# Design review: a minibinder against a Phaeodactylibacter DUF4174 protein

The target was a DUF4174 domain-containing protein from Phaeodactylibacter.

Target sequence: MKKFVWFVGSLLFAHLGSAQPLQEHLWQHRVVLLLAPDAEEAALKQQLNLWTATPEEVTDRDLVLYQLFQHSGTGPGGTPLQPEVLRLLTNRYGPVPEQGLKFVLIGKDGTVKTEQEAVVPMQELFGRIDRMPMRRSEMRRSKN

Starting binder sequence: PMTDEERIRKPSDDPKIMVEAYLRLIARAKAAGDPELAAEYERRFAEYQRELQRKYARGGEADA

The predicted pose of the binder on its target:
């Protein structure tokens, strides 16, 4: 098989392709990336407090969270990122800011929907997602 | 419960269900040593993903 087919549909035993670091989330999850210099950044802590206060709303929208720092990062559930994955993510969605917070929302289609250098109120995030056509379809399916 | 093969024949409106079904079918075909079947499922999965992209990218403003 040609490598084009490998990129499009293959789920290998190894890590999801190094050129496609969030491929496992395509059509499964919406991804929020929080980029900050380190875990002590005040804006990051503020965003995390907001995030953890709304667990049902986060789960209902299939949201998962990544934290990306200069030399480390975590994925969903706080799982440490391998260094190669961190480099790919920061190369694609970075750079990691020298101060403050960069907030990135990636839709289920794998494209960036929002990119802001500020803390994002969760109701603003949820409202934006709820206006997306795919989210409206999801809400119709879950009417009971 | 509906099998993955049945799911492909009677598609769900939920992309999450369909993507999971395709991935499991591909993995099982590879595990069974049937690369021609795996390749067929990979091709159909790619086509499905393109259809999803057209459907939801058409609303550009909503995805922007």
């Amino acid at each position: 098989m040609k490598k084009f087919v490998w990129f499009v549909g293959s789920l290998l035993f190894a890590h999801l392709g190094s050129a496609q670091p969030l491929q496992e989330h395509l059509w499964q999850h919406r991804v929020v990336l929080l980029l900050a210099p380190d875990a002590e950044e005040a804006a990051l802590k503020q965003q995390l407090n907001l995030w953890t206060a709304t667990p049902e709303e986060v789960t209902d929208r299939d949201l998962v969270l990544y934290q990306l720092f200069q030399h480390s990062g975590t994925g969903p559930g706080g799982t440490p990122l391998q260094p190669e994955v961190l480099r790919l993510l920061t190369n694609r969605y970075g750079p990691v800011p020298e101060q403050g917070l960069k907030f990135v929302l990636i839709g289920k289609d794998g494209t960036v929907k929002t990119e802001q250098e500020a803390v994002v109120p969760m109701q603003e995030l949820f409202g934006r997602i709820d206006r997306m056509p795919m989210r409206r379809s999801e809400m119709r399916r879950s009417k009971n | 419960p509906m099998t993955d093969e049945e799911r492909i024949r009677k598609p769900s409106d939920d992309p999450k269900i369909m993507v999971e079904a395709y991935l499991r079918l591909i993995a099982r075909a590879k595990a069974a040593g049937d690369p021609e079947l795996a390749a067929e499922y990979e091709r159909r999965f790619a086509e499905y993903q393109r259809e999803l992209q057209r459907k939801y990218a058409r609303g550009g403003e909503a995805d922007a």

All structures and binding outcomes here were computed predictions, with no affinity measurements behind them.

## Step 1: Asp13Gly and Lys16Pro

Once Asp13Gly and Lys16Pro were introduced, the binder was predicted to bind far more loosely. Binder Asp13, in a loop, had rested against target Arg141 and made a backbone hydrogen bond to it. Binder Lys16, in the second helix, had made a backbone hydrogen bond to target Gln28 and a salt bridge with target Asp62. The variant could not be placed reliably and was dropped. Glycine loosens a loop, and proline lacks both lysine's charge and a backbone NH, so either could have been responsible.

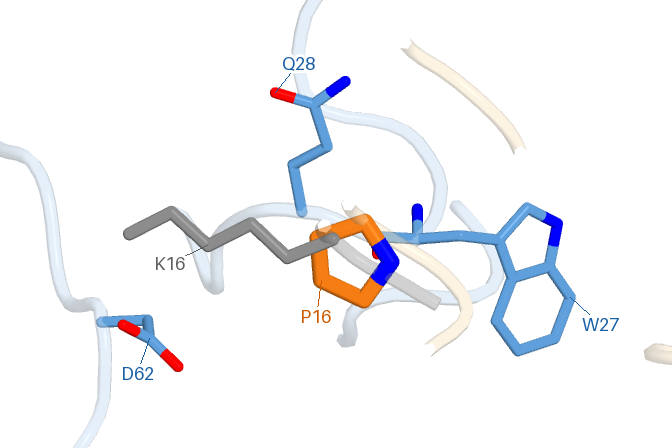
Lys16Pro with target Trp27, Gln28 and Asp62, showing the old side chain in gray, the new one in orange and target residues in blue. Each close-up shows one of several predicted models, with close polar atoms joined by dashes; some don't hold up in repeat predictions, and the text doesn't count them.

## Step 2: Lys30Val and Ala39Phe

Following Lys30Val and Ala39Phe, the complex showed impaired predicted binding, and the parent sequence was kept. Neither binder position, in the second and third helices respectively, had touched the target consistently, yet the variant's binding mode was uncertain. The contacts did not explain this result.

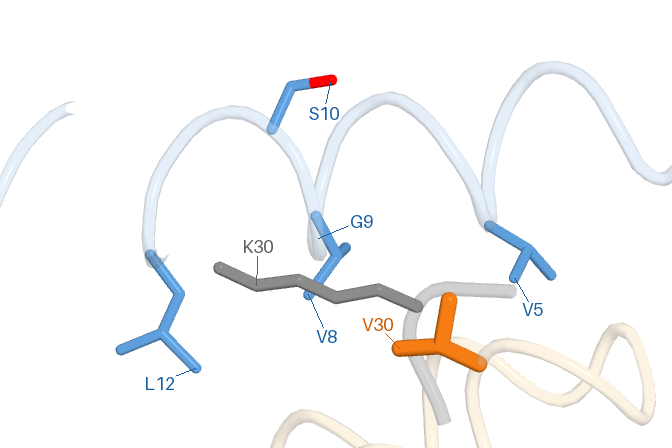
Lys30Val with target Val5, Val8, Gly9, Ser10 and Leu12.

## Step 3: Pro15Gln and Val19His

When the binder carried Pro15Gln and Val19His, its predicted affinity fell sharply. In its second helix, Pro15 had grazed target Trp27, Met134 and Arg141, while Val19 had packed against target Trp27. No dependable pose emerged, and both substitutions were discarded. Each put a polar group beside hydrophobic target side chains, a plausible mismatch, though this step could not separate their effects.

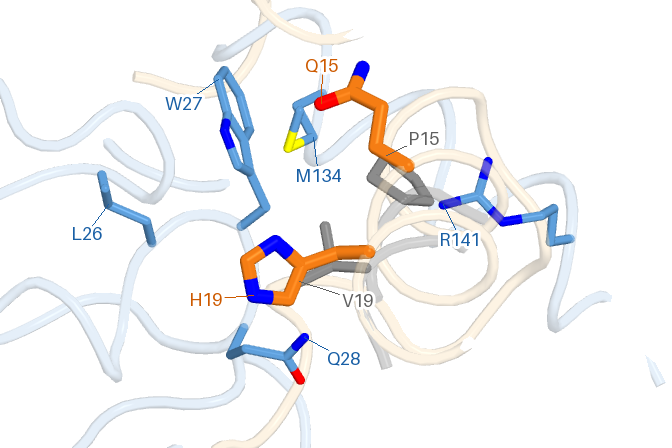
Val19His and Pro15Gln, laid onto the parent's pose, with target Leu26, Trp27, Gln28, Met134 and Arg141.

## Step 4: Glu20Asp and Tyr56Leu

Compared with the parent sequence, the binder carrying Glu20Asp and Tyr56Leu showed a large loss of predicted affinity and was set aside. Binder Glu20, in the second helix, had only brushed target Gln28, whereas binder Tyr56, in the loop after the third helix, had lain against target Pro133 and Met134. The variant had no well-defined placement. Aromatic rings pack well on proline and methionine, which made the lost tyrosine the likelier cause, although it was not tested alone.

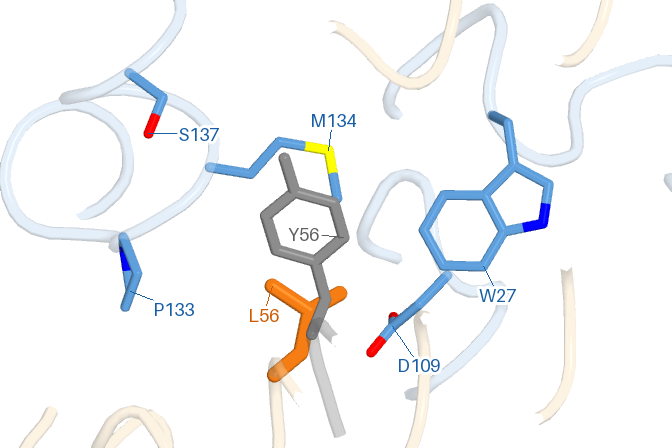
Tyr56Leu with target Trp27, Asp109, Pro133, Met134 and Ser137.

## Step 5: Asp63Glu and Ala64Tyr

Next to the parent sequence, the Asp63Glu and Ala64Tyr variant was predicted to bind worse. In the binder's tail, Asp63 had formed a salt bridge with target Lys113, despite sitting near the like-charged target Asp109, and Ala64 had lightly touched that same lysine. Neither replacement kept a lasting contact. The pose shifted and binder Gln49 gained a hydrogen bond to target Trp27, but larger side chains seemed to suit the tail poorly. Neither was retained.

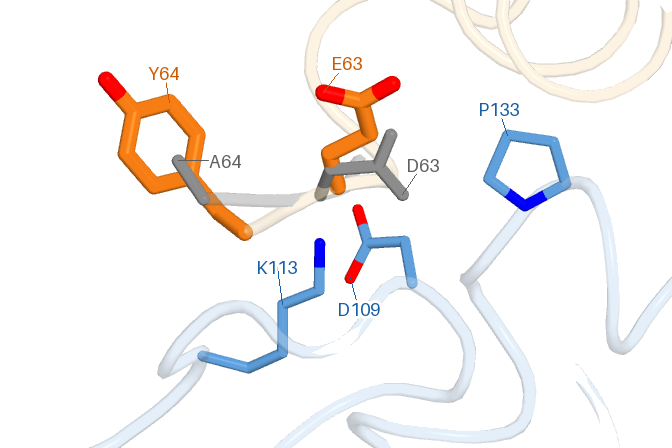
Asp63Glu and Ala64Tyr with target Asp109, Lys113 and Pro133.

## Step 6: Leu52Phe

Once Leu52Phe was made, the binder was expected to bind much more loosely, so leucine stayed. Binder Leu52, in the third helix, had packed against target Trp27, and with phenylalanine the complex could not be modelled with confidence. Hydrophobicity alone was apparently insufficient: a larger, rigid ring probably could not reproduce leucine's fit against the indole.

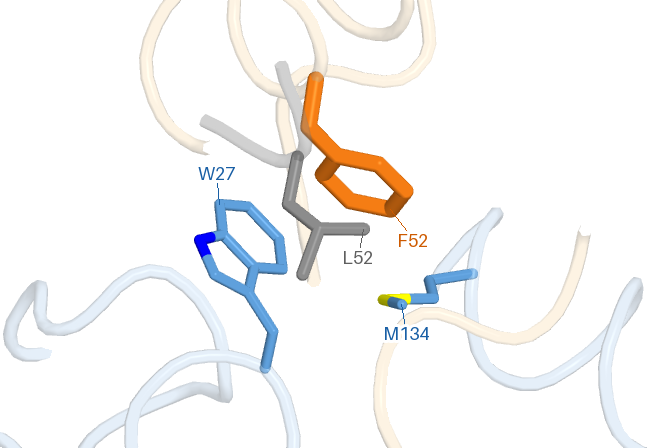
Leu52Phe with target Trp27 and Met134.

## Step 7: Pro15Gln

Following Pro15Gln alone, the complex showed severely impaired computed binding. The proline's light contacts with target Trp27, Met134 and Arg141 gave way to an uncertain pose, and the parent sequence stood. This substitution was therefore enough to produce a loss like that in step 3, leaving the effect of Val19His unknown. Proline may have mattered for its compact shape and for fixing the backbone near the start of the helix.

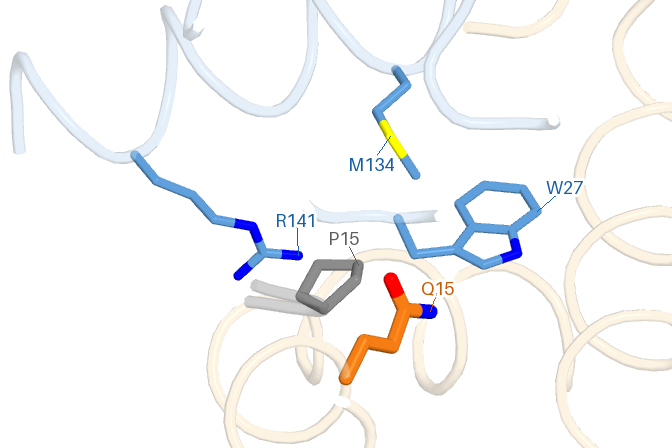
Pro15Gln with target Trp27, Met134 and Arg141.

## Step 8: Lys16Leu and Ala39Ser

With Lys16Leu and Ala39Ser in the binder, its predicted affinity fell. Leucine could not replace binder Lys16's salt bridge with target Asp62, while binder Ala39 had no regular contact to lose. The variant lacked a trustworthy pose and was abandoned. The missing charge was a reasonable explanation, though an indirect effect of the serine could not be excluded.

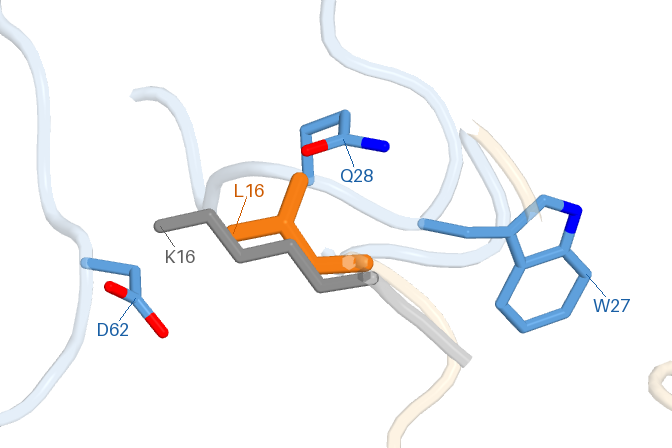
Lys16Leu, laid onto the parent's pose, with target Trp27, Gln28 and Asp62.

## Step 9: Pro15Trp and Glu20Thr

Compared with the parent sequence, the binder carrying Pro15Trp and Glu20Thr showed a steep drop in modelled affinity and was rejected. Binder Pro15 had skimmed target Trp27, Met134 and Arg141, and binder Glu20 had skimmed target Gln28. No convincing arrangement replaced these contacts. The result again fitted a need for proline, although threonine, a poor helix former, may have contributed.

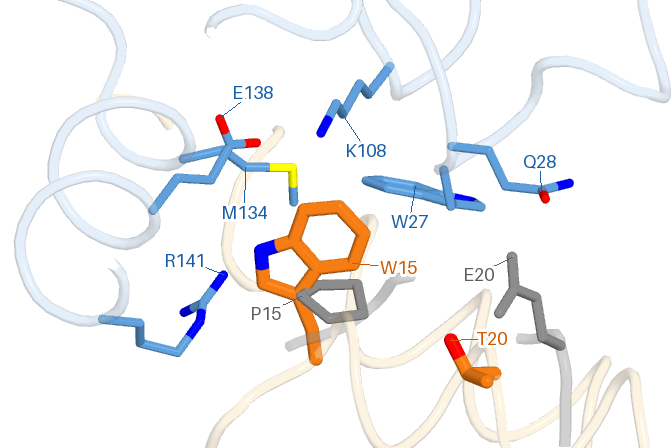
Pro15Trp and Glu20Thr with target Trp27, Gln28, Lys108, Met134, Glu138 and Arg141.

## Step 10: Glu20Lys and Phe45Leu

Next to the parent sequence, the Glu20Lys and Phe45Leu variant was predicted to bind better, and it became the new parent. Binder Lys20 packed against target Gln28, which glutamate had hardly reached. Binder position 45, in the third helix, had no persistent target contact before or after. The pose shifted, bringing binder Ala64 onto target Met134. Lysine's long aliphatic stem may have suited the glutamine, but Leu45 could also have helped by adjusting the binder's helices.

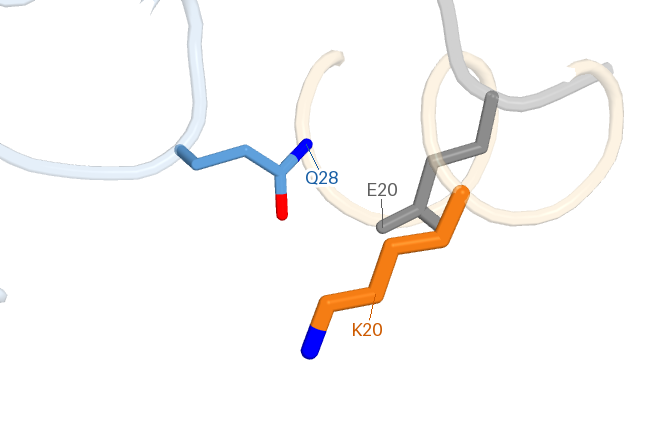
Glu20Lys with target Gln28.

## Step 11: Leu52Pro

Once Leu52Pro was introduced, the binder was predicted to bind far more loosely. Its packing against target Trp27 gave way to an unresolved binding mode, and leucine was again kept. Proline has less reach and probably distorted the third helix. Together with the phenylalanine result, this suggested that the site needed leucine's particular shape on an intact helix.

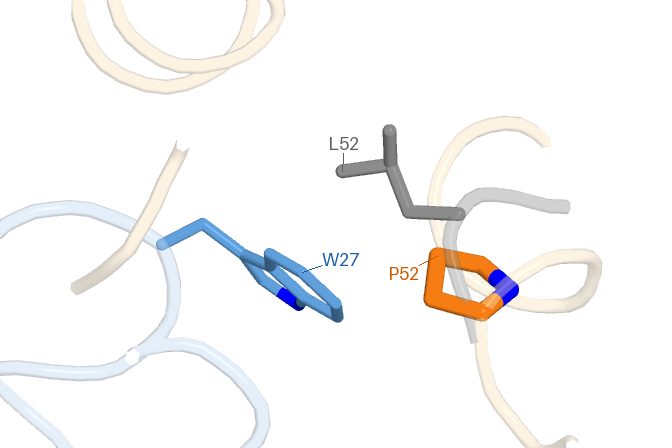
Leu52Pro, laid onto the parent's pose, with target Trp27.

## Step 12: Pro15Leu and Ala62Glu

Following Pro15Leu and Ala62Glu, the complex showed greatly impaired predicted binding, and the pair was dropped. Binder Pro15 had made glancing contact with target Trp27, Gln28, Met134 and Arg141, and binder Ala62, in the tail, with target Pro133. The variant could not be positioned with any certainty. Polar, aromatic and aliphatic replacements had all accompanied large losses at position 15, pointing to proline's geometry, though the added glutamate may have shared responsibility here.

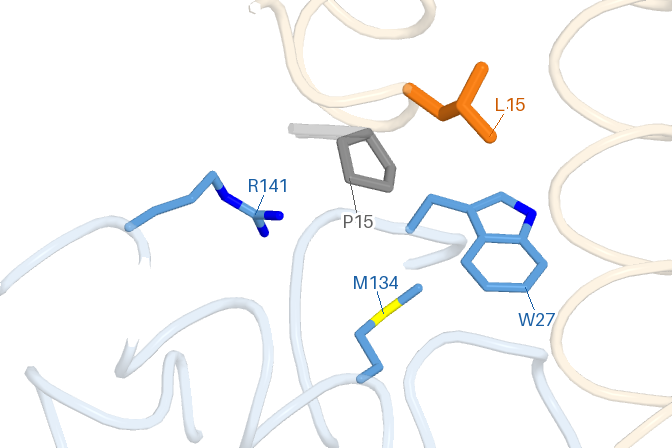
Pro15Leu, laid onto the parent's pose, with target Trp27, Met134 and Arg141.

## Step 13: Asp13Tyr

When the binder carried Asp13Tyr, its predicted affinity fell. In the parent sequence, Asp13 had engaged target Arg141 through packing, a backbone hydrogen bond and a salt bridge. Tyrosine only grazed that arginine. Binder Asp14 also lost its packing there, and binder Ala64 came off target Met134. A small acidic side chain appeared to hold the loop against the arginine better than a neutral ring, and aspartate was retained.

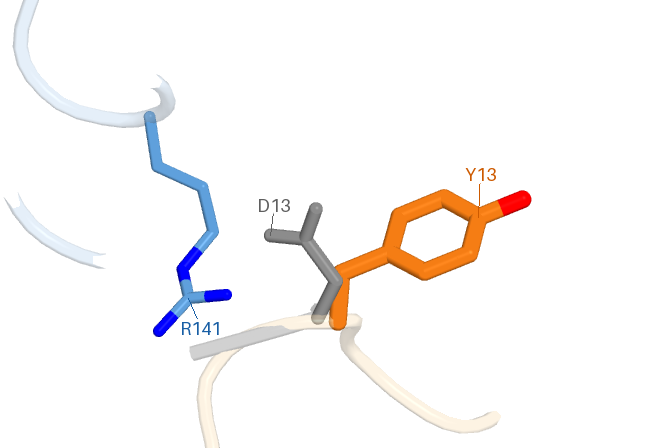
Asp13Tyr with target Arg141.

## Step 14: Lys16Gln and Ala64Leu

Compared with the parent sequence, the binder carrying Lys16Gln and Ala64Leu showed a loss of predicted affinity and was not adopted. Binder Gln16 hydrogen-bonded to the backbone of target Gln28, but lacked lysine's packing and its salt bridge with target Asp62. Escaping the nearby positive charge of target Lys108 apparently did not compensate.

Binder Ala64 had nestled against target Lys108, Asp109 and Met134, with a backbone hydrogen bond to target Arg30. Leucine held none of these, perhaps because it was too long. Binder Asp13 lost its salt bridge, and binder Asp63 lost both its salt bridge with target Lys113 and its backbone bond to target Met134. Either substitution could have driven the decline.

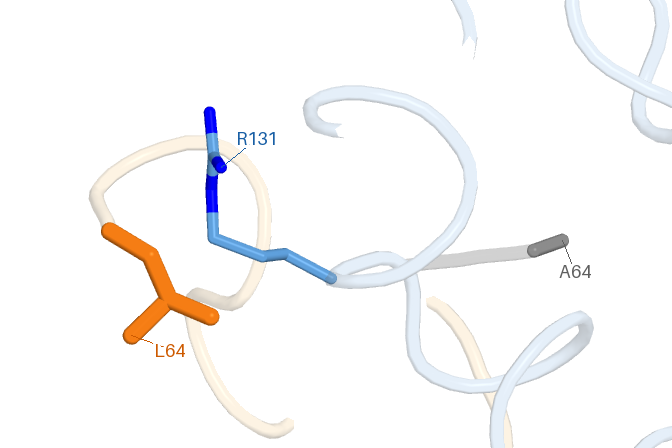
Ala64Leu, with the old binder laid onto the new pose, and target Arg131.

## Step 15: Ala64Val

Next to the parent sequence, the Ala64Val variant was predicted to bind better and was carried forward. Valine kept alanine's contacts, reached target Trp27 and added a backbone-to-backbone hydrogen bond with target Lys108. It seemed to fill a space too small for leucine or tyrosine.

As the pose shifted, binder Tyr56 packed on target Ser137, binder Arg58 hydrogen-bonded to the backbone of target Arg131, and binder Asp63 settled on target Pro133. The gain came even though binder Asp13 and Asp63 lost their salt bridges with target Arg141 and Lys113, respectively, and the latter lost its backbone bond to target Met134.

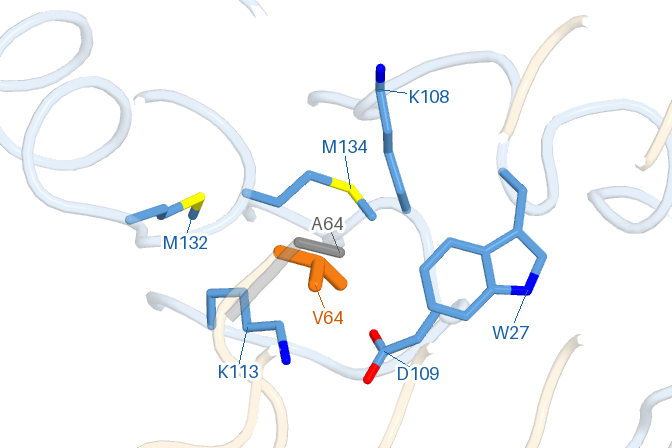
Ala64Val with target Trp27, Lys108, Asp109, Lys113, Met132 and Met134.

## Step 16: Gln53Met and Ala57Lys

Once Gln53Met and Ala57Lys were adopted, the binder was predicted to bind more tightly, giving a new parent sequence. Binder Met53, in the third helix, packed on target Trp27 as glutamine had, plausibly offering the indole a better nonpolar partner. Binder Lys57, in the following loop, brushed target Pro133, where alanine had made no steady contact. Binder Gln49 gained a hydrogen bond to target Trp27, while binder Val64 lost its bond to target Arg30 and binder Arg58 neared the positive charge of target Arg131. Neither substitution could be credited individually.

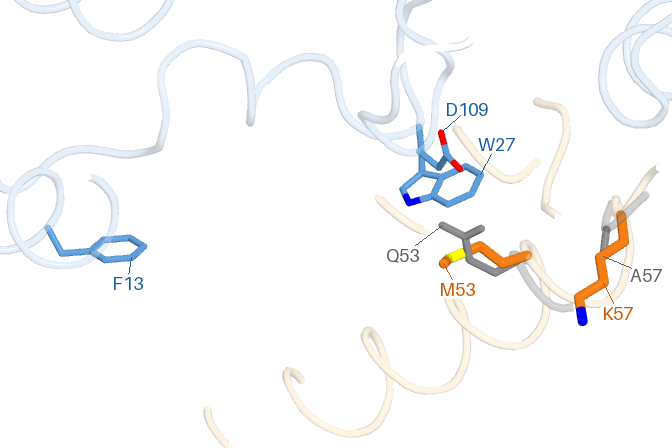
Gln53Met and Ala57Lys with target Phe13, Trp27 and Asp109.

## Step 17: Asp63Thr

Following Asp63Thr, the complex showed impaired predicted binding, so aspartate remained. Binder Asp63 had by then formed a salt bridge with target Arg128 and packed on target Met132 and Pro133. Threonine kept only the proline contact. Binder Gln49 and Arg58 lost their hydrogen bonds to target Trp27 and Arg131, respectively, although binder Met53 gained packing on target Asp109 and Arg58 moved away from the charge of target Arg128. The acid probably anchored the tail, and step 5 hinted that its short length mattered too.

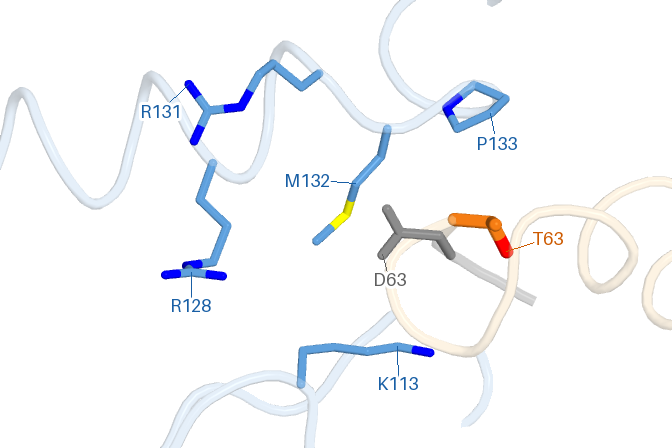
Asp63Thr with target Lys113, Arg128, Arg131, Met132 and Pro133.

## The resulting design

The best design came from step 16 and carried Glu20Lys, Phe45Leu, Gln53Met, Ala57Lys and Ala64Val. It was predicted to bind far better than the starting binder, with a confidently modelled interface.

Final binder sequence: PMTDEERIRKPSDDPKIMVKAYLRLIARAKAAGDPELAAEYERRLAEYQRELMRKYKRGGEADV

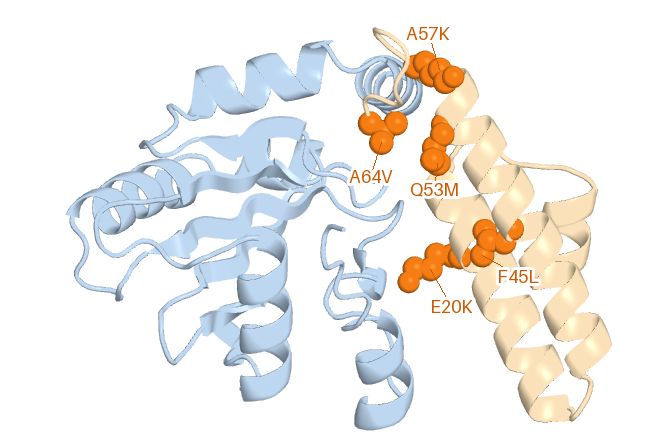
The whole final complex, with the target in pale blue, the binder in pale orange and side chains that differ from the start as orange spheres.

## What the target wanted from a binder

The predictions favored a closely fitted, largely aliphatic surface around target Trp27, supplied by binder Val19, Leu52, Met53 and Val64, with a hydrogen bond from binder Gln49. Beside it, binder Pro15 met target Met134, and the aromatic binder Tyr56 covered target Pro133 and Met134 while hydrogen-bonding to target Ser137.

Around that core, they favored acidic residues at binder positions 13 and 14 beside target Arg141, and aspartate at binder position 63 for target Arg128. Lysines at binder positions 16 and 20 packed on target Gln28, the former also pairing with target Asp62. The tail added backbone hydrogen bonds from binder Ala62 and Val64 to target Lys113 and Lys108.

The clearest changes to avoid were those tested singly: glutamine for binder Pro15, phenylalanine or proline for Leu52, and neutral replacements for Asp13 or Asp63. Paired substitutions argued more tentatively against other changes at Pro15, against losing Lys16 or Tyr56, and against side chains larger than valine at position 64.